Fitting a nanobody to a helical site on a Nitrospirota protein

A helical surface that mixes greasy side chains with charged ones poses an awkward chemical problem: a binder must cover the hydrocarbon without stranding a charge away from water. The target here was a serine-tRNA synthetase type 1 N-terminal domain-containing protein from Nitrospirota, possibly just one domain of it. All structures and outcomes were computed predictions, and none was measured.

The target sequence: MWKRIKNNFDSGIGRIKWFSSILSERMKIEFSVIKLVSDRDKKEKERAEKLRLIGERVFELKEQQDKNVLKDKVIAGSISEIEKLNAEIEDINKKVSEVSKVEG

The starting nanobody: QVQLVESGGGLVQAGGSLRLSCAASGSISSINIMGWYRQAPGKQRELVAAIFRGGTGGYADSVKGRFTISRDNAKNTVYLQMNSLKPGDTAVYYCNLVQAGGGDVEYYWGQGTQVTVSS

Co-folded model of the target and the binder:
């Protein structure tokens, strides 16, 4: 994990000379949090887009009186993806909490 | 986006002090790292000090006890107080911000400010 995080950091900001193991360990933790938060933000945007699609599809179906909107393929698929995203976001939140406790 | 503007560099005699400032403007995430890096001629850029979530600072061994990093969140400004300066501290000092963007990690650099320590 540290080598991968350090390599990603060097790629993002150029090559950096690393002297202190204490500073390096703290930077590893802080980068892990930033990366996790970035990943969560991406999943939150995906979740919002799925909610938008559900709303748009319900609006398209508003004139169909006997339609069960929950059986519509777009709506059912979007609900399934939201449930997956909710689980992934919760897992990230747990990881952020675990990393924060380790830094103490 | 984010812009970083450094100030406070200059020429100082060994044993002297300087205070660097870096003002950040634009779309700044609450989850970020700000820090100071330096690059001397012919050397790689090196991390000098960083300020983390919650205001805790970290320092390279070569500057511990002499340099202090601090942050004014209301002004989005980070400071580096440099005391007991040595000729080996001569470098261009760069401010850096790393933050959680909307799905990506974002990296920003200032233009650099020259610090020259004469013996």
């Amino acid at each position: 994990m540290w080598k991968r995080i350090k390599n990603n950091f060097d790629s993002g900001i150029g090559r950096i000379k690393w002297f202190s193991s204490i500073l390096s360990e703290r930077m590893k933790i802080e980068f892990s949090v930033i990366k996790l938060v970035s990943d969560r933000d991406k999943k939150e945007k995906e979740r919002a887009e799925k909610l938008r699609l559900i709303g748009e599809r319900v609006f398209e179906l508003k004139e169909q009186q006997d339609k069960n909107v929950l059986k519509d393929k777009v709506i059912a698929g979007s609900i399934s993806e939201i449930e997956k995203l909710n689980a992934e976001i919760e897992d990230i939140n747990k990881k952020v909490s675990e990393v924060s406790k380790v830094e103490g | 986006q984010v812009q970083l503007v450094e100030s406070g560099g200059g020429l100082v005699q060994a044993g002297g002090s300087l205070r660097l400032s870096c003002a950040a403007s634009g779309s700044i995430s609450s989850i970020n790292i700000m820090g100071w890096y330096r690059q001397a001629p012919g050397k790689q850029r090196e991390l000098v000090a960083a300020i983390f979530r919650g205001g805790t600072g970290g320092y390279a061994d070569s500057v511990k006890g002499r340099f202090t990093i601090s942050r004014d969140n209301a002004k989005n400004t980070v400071y580096l107080q440099m005391n007991s300066l040595k000729p080996g501290d001569t470098a261009v000092y760069y401010c850096n911000l790393v933050q959680a963007g909307g799905g990506d990690v974002e990296y920003y650099w200032g233009q650099g400010t020259q610090v020259t320590v004469s013996s």

Numbering runs sequentially along each chain, without an antibody scheme. Every swap was in the binder, and each mutant was built on and compared with the reference, the best design up to that point.

In the starting model, binder Ile33 and Phe52 lay against the target around Met27 and Glu30, and binder Arg53 formed a salt bridge with that glutamate. CDR3 ran along target Phe31 to Lys45, while the framework met the stretch from target Ile13 to Met27.

The first mutant, G101T with G102W, ranked far worse and could not be placed confidently on the target. In CDR3, Gly101 had grazed target Ser38, and the Gly102 backbone had hydrogen-bonded to target Lys45. Replacing adjacent glycines may have restricted the loop, though neither swap could be blamed individually.

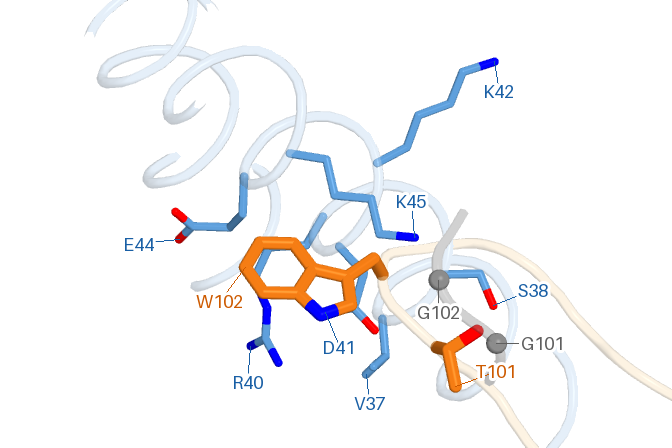
G101T and G102W laid onto the earlier pose near target Ser38 and Lys45, with old side chains gray, new ones orange and target residues blue. Dashes in these pictures mark polar contacts in a single prediction; the text goes by what most predictions agree on, which may be fewer bonds.

Y59F, G101N and Y107R together also ranked far worse, with no reliable binding mode. Tyr59 in CDR2 and Gly101 had made only glancing contact, but Tyr107 in CDR3 had rested on target Gly12 and Ile13. That nonpolar patch seemed a poor home for arginine.

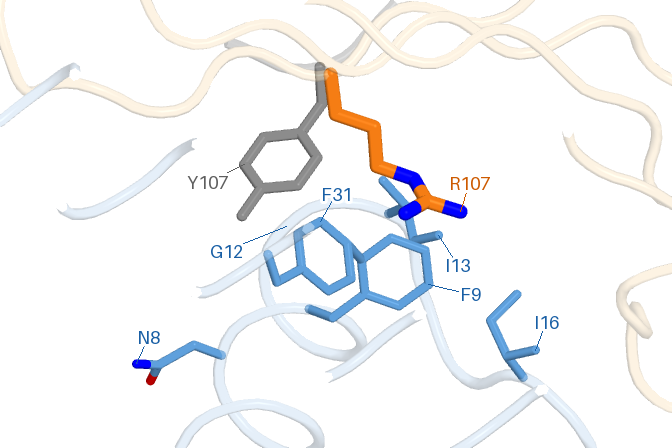
Y107R laid onto the earlier pose near target Gly12, Ile13 and Ile16.

Combining N32S, Q99R and A100V gave a far worse ranking and an uncertain placement. Asn32 in CDR1 and Gln99 in CDR3 had only brushed target Ile34, whereas Ala100 had nestled against target Val37 and Ser38. A branched valine may have crowded that spot.

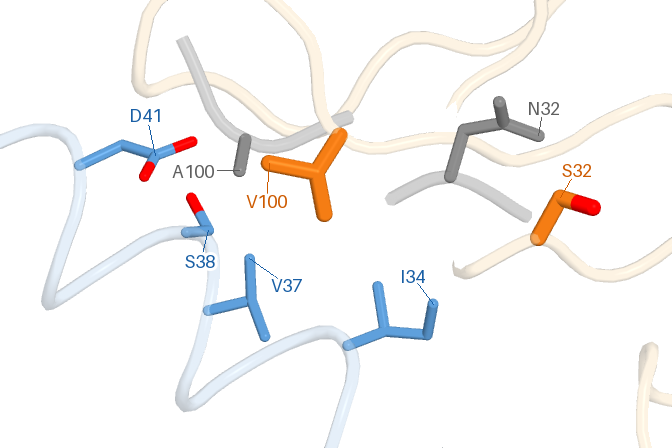
A100V and N32S with target Ile34, Val37 and Ser38.

With I33M, G58E and Y107I, the design ranked better and became the reference. In CDR2, Gly58 had hardly reached target Leu23, but Glu58 hydrogen-bonded to target Ser24 and lay against Arg26, whose charge suits a carboxylate. Met33 in CDR1 kept only target Phe31 of the isoleucine's partners. The pose shifted, taking position 107 from target Gly12 and Ile13 to Phe19, which binder Asn96 and Val98 now also met. Framework Tyr37 traded target Ile13 and Ile16 for Ile22. Better cover of Phe19 plausibly helped, but the swaps shared the credit.

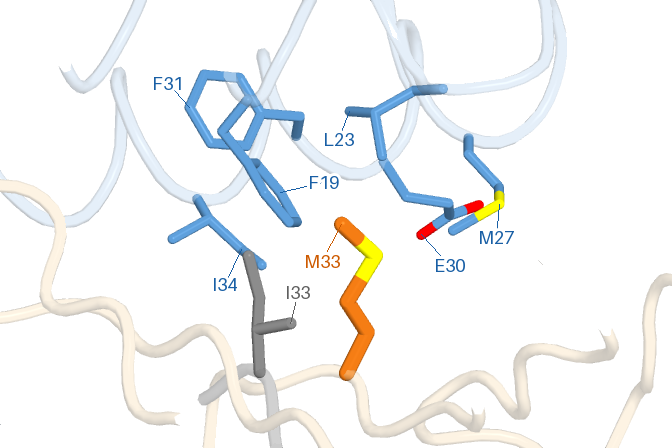
I33M among target Met27, Glu30, Phe31 and Ile34.

The CDR3 pair N96K and A100L ranked far worse, leaving no dependable model of the complex. Asn96 had contacted target Phe19, where lysine risked burying a charge. Leucine, meanwhile, may have been too large for the alanine's place against target Val37 and Ser38.

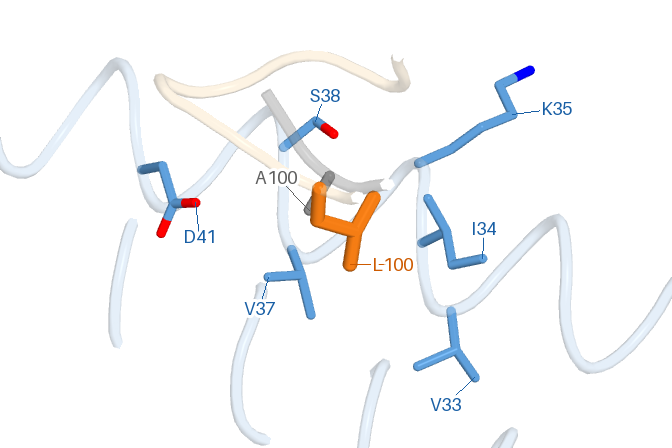
A100L laid onto the earlier pose beside target Ile34, Val37 and Ser38.

F52R, V98D and Y108L likewise ranked far worse and lacked a convincing pose. Phe52 in CDR2 had covered target Arg26, Met27 and Glu30, and Val98 had sat against target Phe19, Phe31 and Ile34. Charging these nonpolar contacts was probably costly, since aspartate in particular resists being stripped of water. Tyr108 had only skimmed the target's N-terminal region.

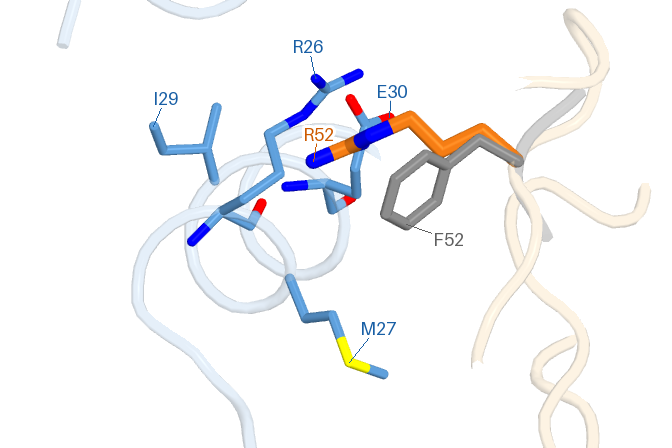
F52R laid onto the earlier pose at target Arg26, Met27 and Glu30.

Making E58Q and restoring tyrosine with I107Y produced a mutant that ranked worse. Gln58 lay on target Arg26 and Met27 but lost the hydrogen bond to Ser24, along with the negative charge. Tyr107 spread beyond target Phe19 to Arg15, Ile16 and Phe31, and the pose shifted, pulling binder Phe52 off target Arg26 and Met27. Broader contact at 107 thus came with no overall gain, although the two effects could not be separated.

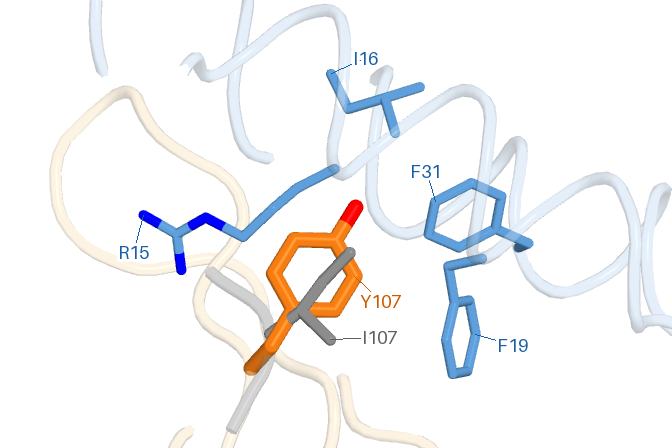
I107Y with target Arg15, Ile16, Phe19 and Phe31.

D104L alone ranked far worse, and no trustworthy pose emerged. Asp104 in CDR3 had bonded to target Ser38 through its backbone, which leucine could also offer, so the contacts did not explain the loss. Perhaps the aspartate helped shape the loop.

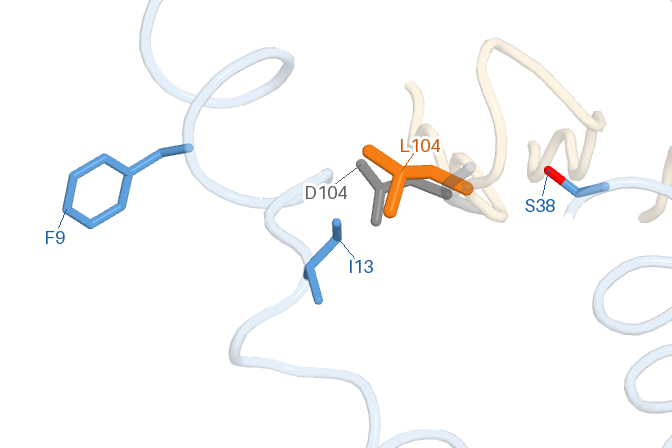
D104L with target Phe9, Ile13 and Ser38.

The single CDR1 swap I31Y ranked better and was carried forward. Isoleucine had touched target Ile34 and Val37, whereas tyrosine covered Val33 and Val37, and binder Met33 picked up target Met27. The broad ring probably made a good lid for the two valines.

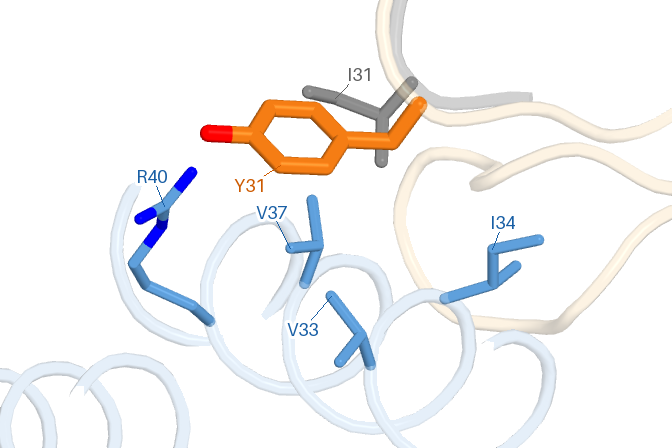
I31Y beside target Val33, Ile34 and Val37.

E106Q left the ranking about level and was not kept. Neither side chain at this CDR3 position held a steady contact with the target, so the charge seemed to matter little. Elsewhere, small contacts were both gained and lost.

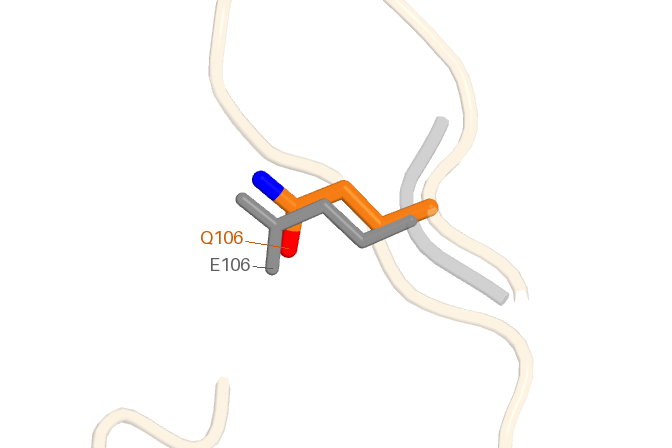
E106Q, with no target residue near enough to draw.

A mutant carrying F52R, G101A and I107T ranked far worse and found no settled position. Arginine again replaced the ring over target Arg26, Met27 and Glu30, and threonine offered target Phe19 less hydrocarbon than isoleucine had. The swap at 101 also altered a residue whose backbone by then bonded to target Ser38. Any of these could have contributed.

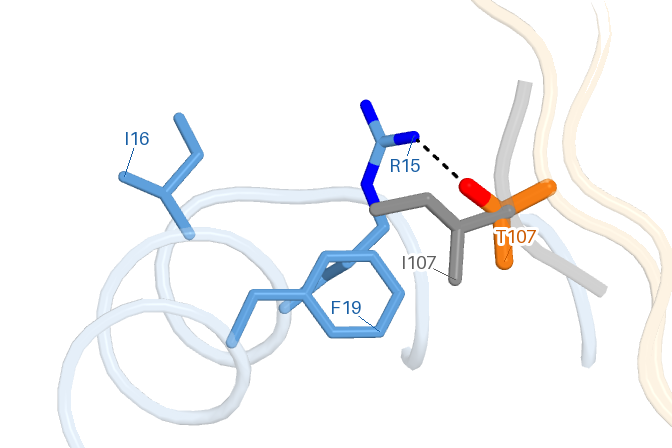
I107T with target Arg15, Ile16 and Phe19.

Q99R, G103N and Y108K, all in CDR3, ranked far worse, again without a credible pose. The old contacts were modest: Gln99 grazed target Ile34 and Ser38, Gly103 brushed Ser38 and Lys42, and Tyr108 lay on target Asn7. They explained little, though added positive charge may have been unwelcome near a lysine-rich helix.

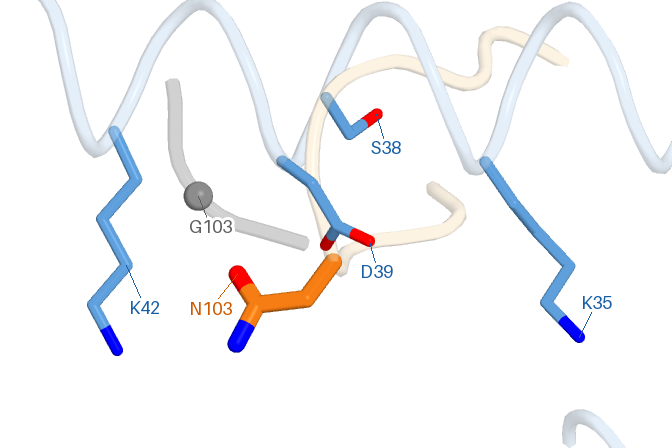
G103N laid onto the earlier pose near target Lys35, Ser38 and Lys42.

Pairing G102Y with I107M made no real difference to the ranking, and the reference stood. Tyr102 lay along target Asp41, Lys42 and Lys45, which glycine had only skirted, and Met107 added target Phe31 to its Phe19 contact. However, the pose shifted and binder Tyr31 left target Val33 and Val37, perhaps cancelling the gains.

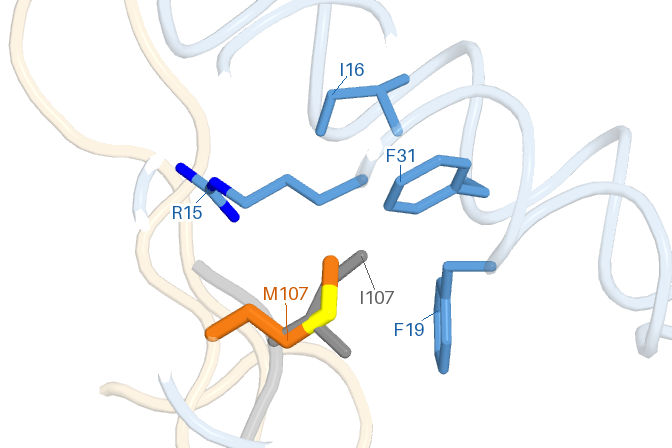
I107M with target Ile16, Phe19 and Phe31.

G102S also ranked about the same and was set aside. Serine hydrogen-bonded to target Asp41 and touched Lys45, but binder Tyr31 again lost both valines, and the Gly101 backbone lost its bond to target Ser38. Position 102 evidently accepted a side chain without any net benefit.

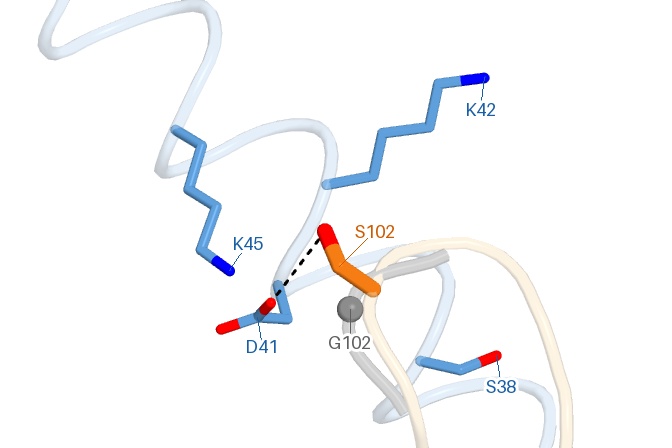
G102S with target Asp41, Lys42 and Lys45.

For N96G with G101S, the ranking was far worse. Glycine at 96 gave up the asparagine's contact with target Phe19, and Ser101 merely brushed target Ser38, where the glycine backbone had made a hydrogen bond. Uncovering the phenylalanine was a plausible cost, but it was not tested separately.

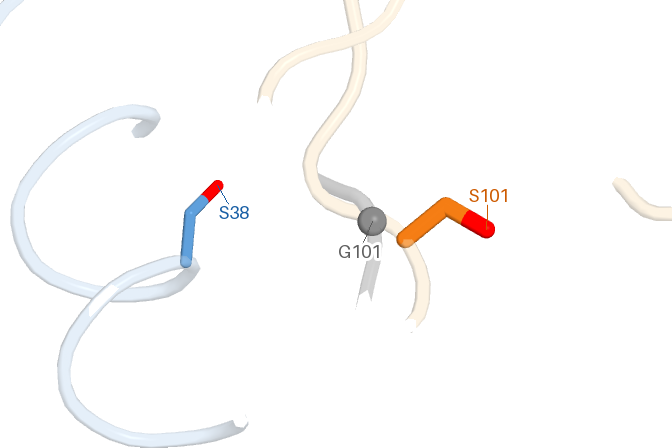
G101S beside target Ser38.

F52I with G101F ranked better and took over as the reference. Ile52 kept target Arg26 and Glu30 but released Met27, which binder Glu58 now reached. Phe101 had no lasting target contact and lost the glycine's bond to Ser38, while the Gly103 backbone gained one and Ala100 added target Ile34. The benefit may have come from this resettling, with neither swap isolated. Glycine was clearly not essential at 101.

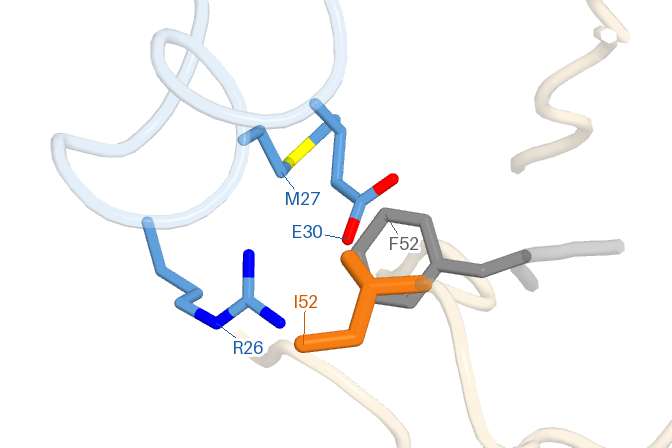
F52I against target Arg26, Met27 and Glu30.

N32F on its own ranked far worse. Asn32 had scarcely touched target Ile34, but Phe32 lay against target Ile54, Ile79 and Ile82, outside the original site. As the pose moved, binder Tyr31, Ile52 and Glu58 lost target Val33, Glu30 and Met27, respectively. The added ring may have favored a competing greasy patch.

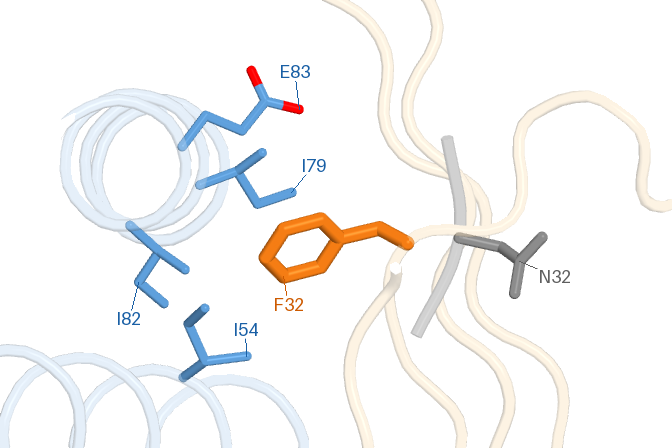
N32F near target Ile54, Ile79 and Ile82, with the old binder laid onto the new pose.

The best design overall was therefore the one that gained F52I and G101F, on top of I31Y, I33M, G58E and Y107I. It ranked far better than the start and had a confidently predicted interface.

Its sequence: QVQLVESGGGLVQAGGSLRLSCAASGSISSYNMMGWYRQAPGKQRELVAAIIRGGTGEYADSVKGRFTISRDNAKNTVYLQMNSLKPGDTAVYYCNLVQAFGGDVEIYWGQGTQVTVSS

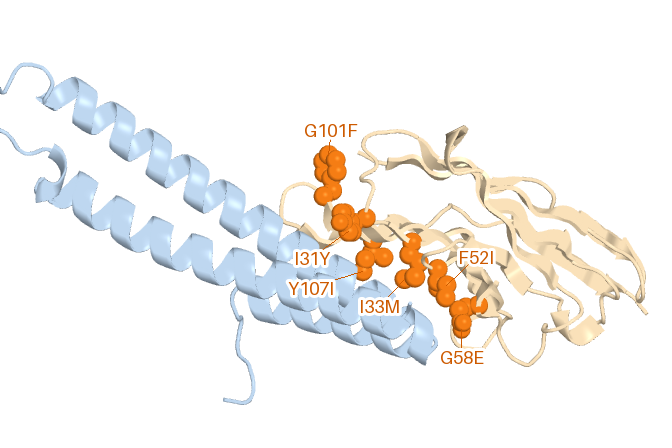
The final complex, with the target pale blue, the binder pale orange and side chains that differ from the start as orange spheres.

The predictions favored a largely nonpolar cover for target Phe19, Ile22 and Phe31, supplied by binder Val98, Ile107, Tyr37 and Trp109, with neutral Asn96 alongside. They favored an aromatic ring at binder 31 over target Val33 and Val37, hydrophobic side chains at 33 and 52 near target Met27, Arg26 and Glu30, and a small alanine at 100 against target Val37 and Ser38. The preferred polar anchors were binder Glu58 at target Ser24 and Arg26, binder Arg53 at target Glu30, and the backbone of binder 102 to 105 at target Ser38 and Lys45. Binder positions 102 and 106 tolerated the changes that left the ranking level.

The clearest things to avoid were leucine in place of binder Asp104 and phenylalanine at binder 32, each damaging by itself. On the weaker evidence of combined swaps, the predictions also disfavored charge at binder 52, 96, 98, 99 and 107, and extra bulk at 100.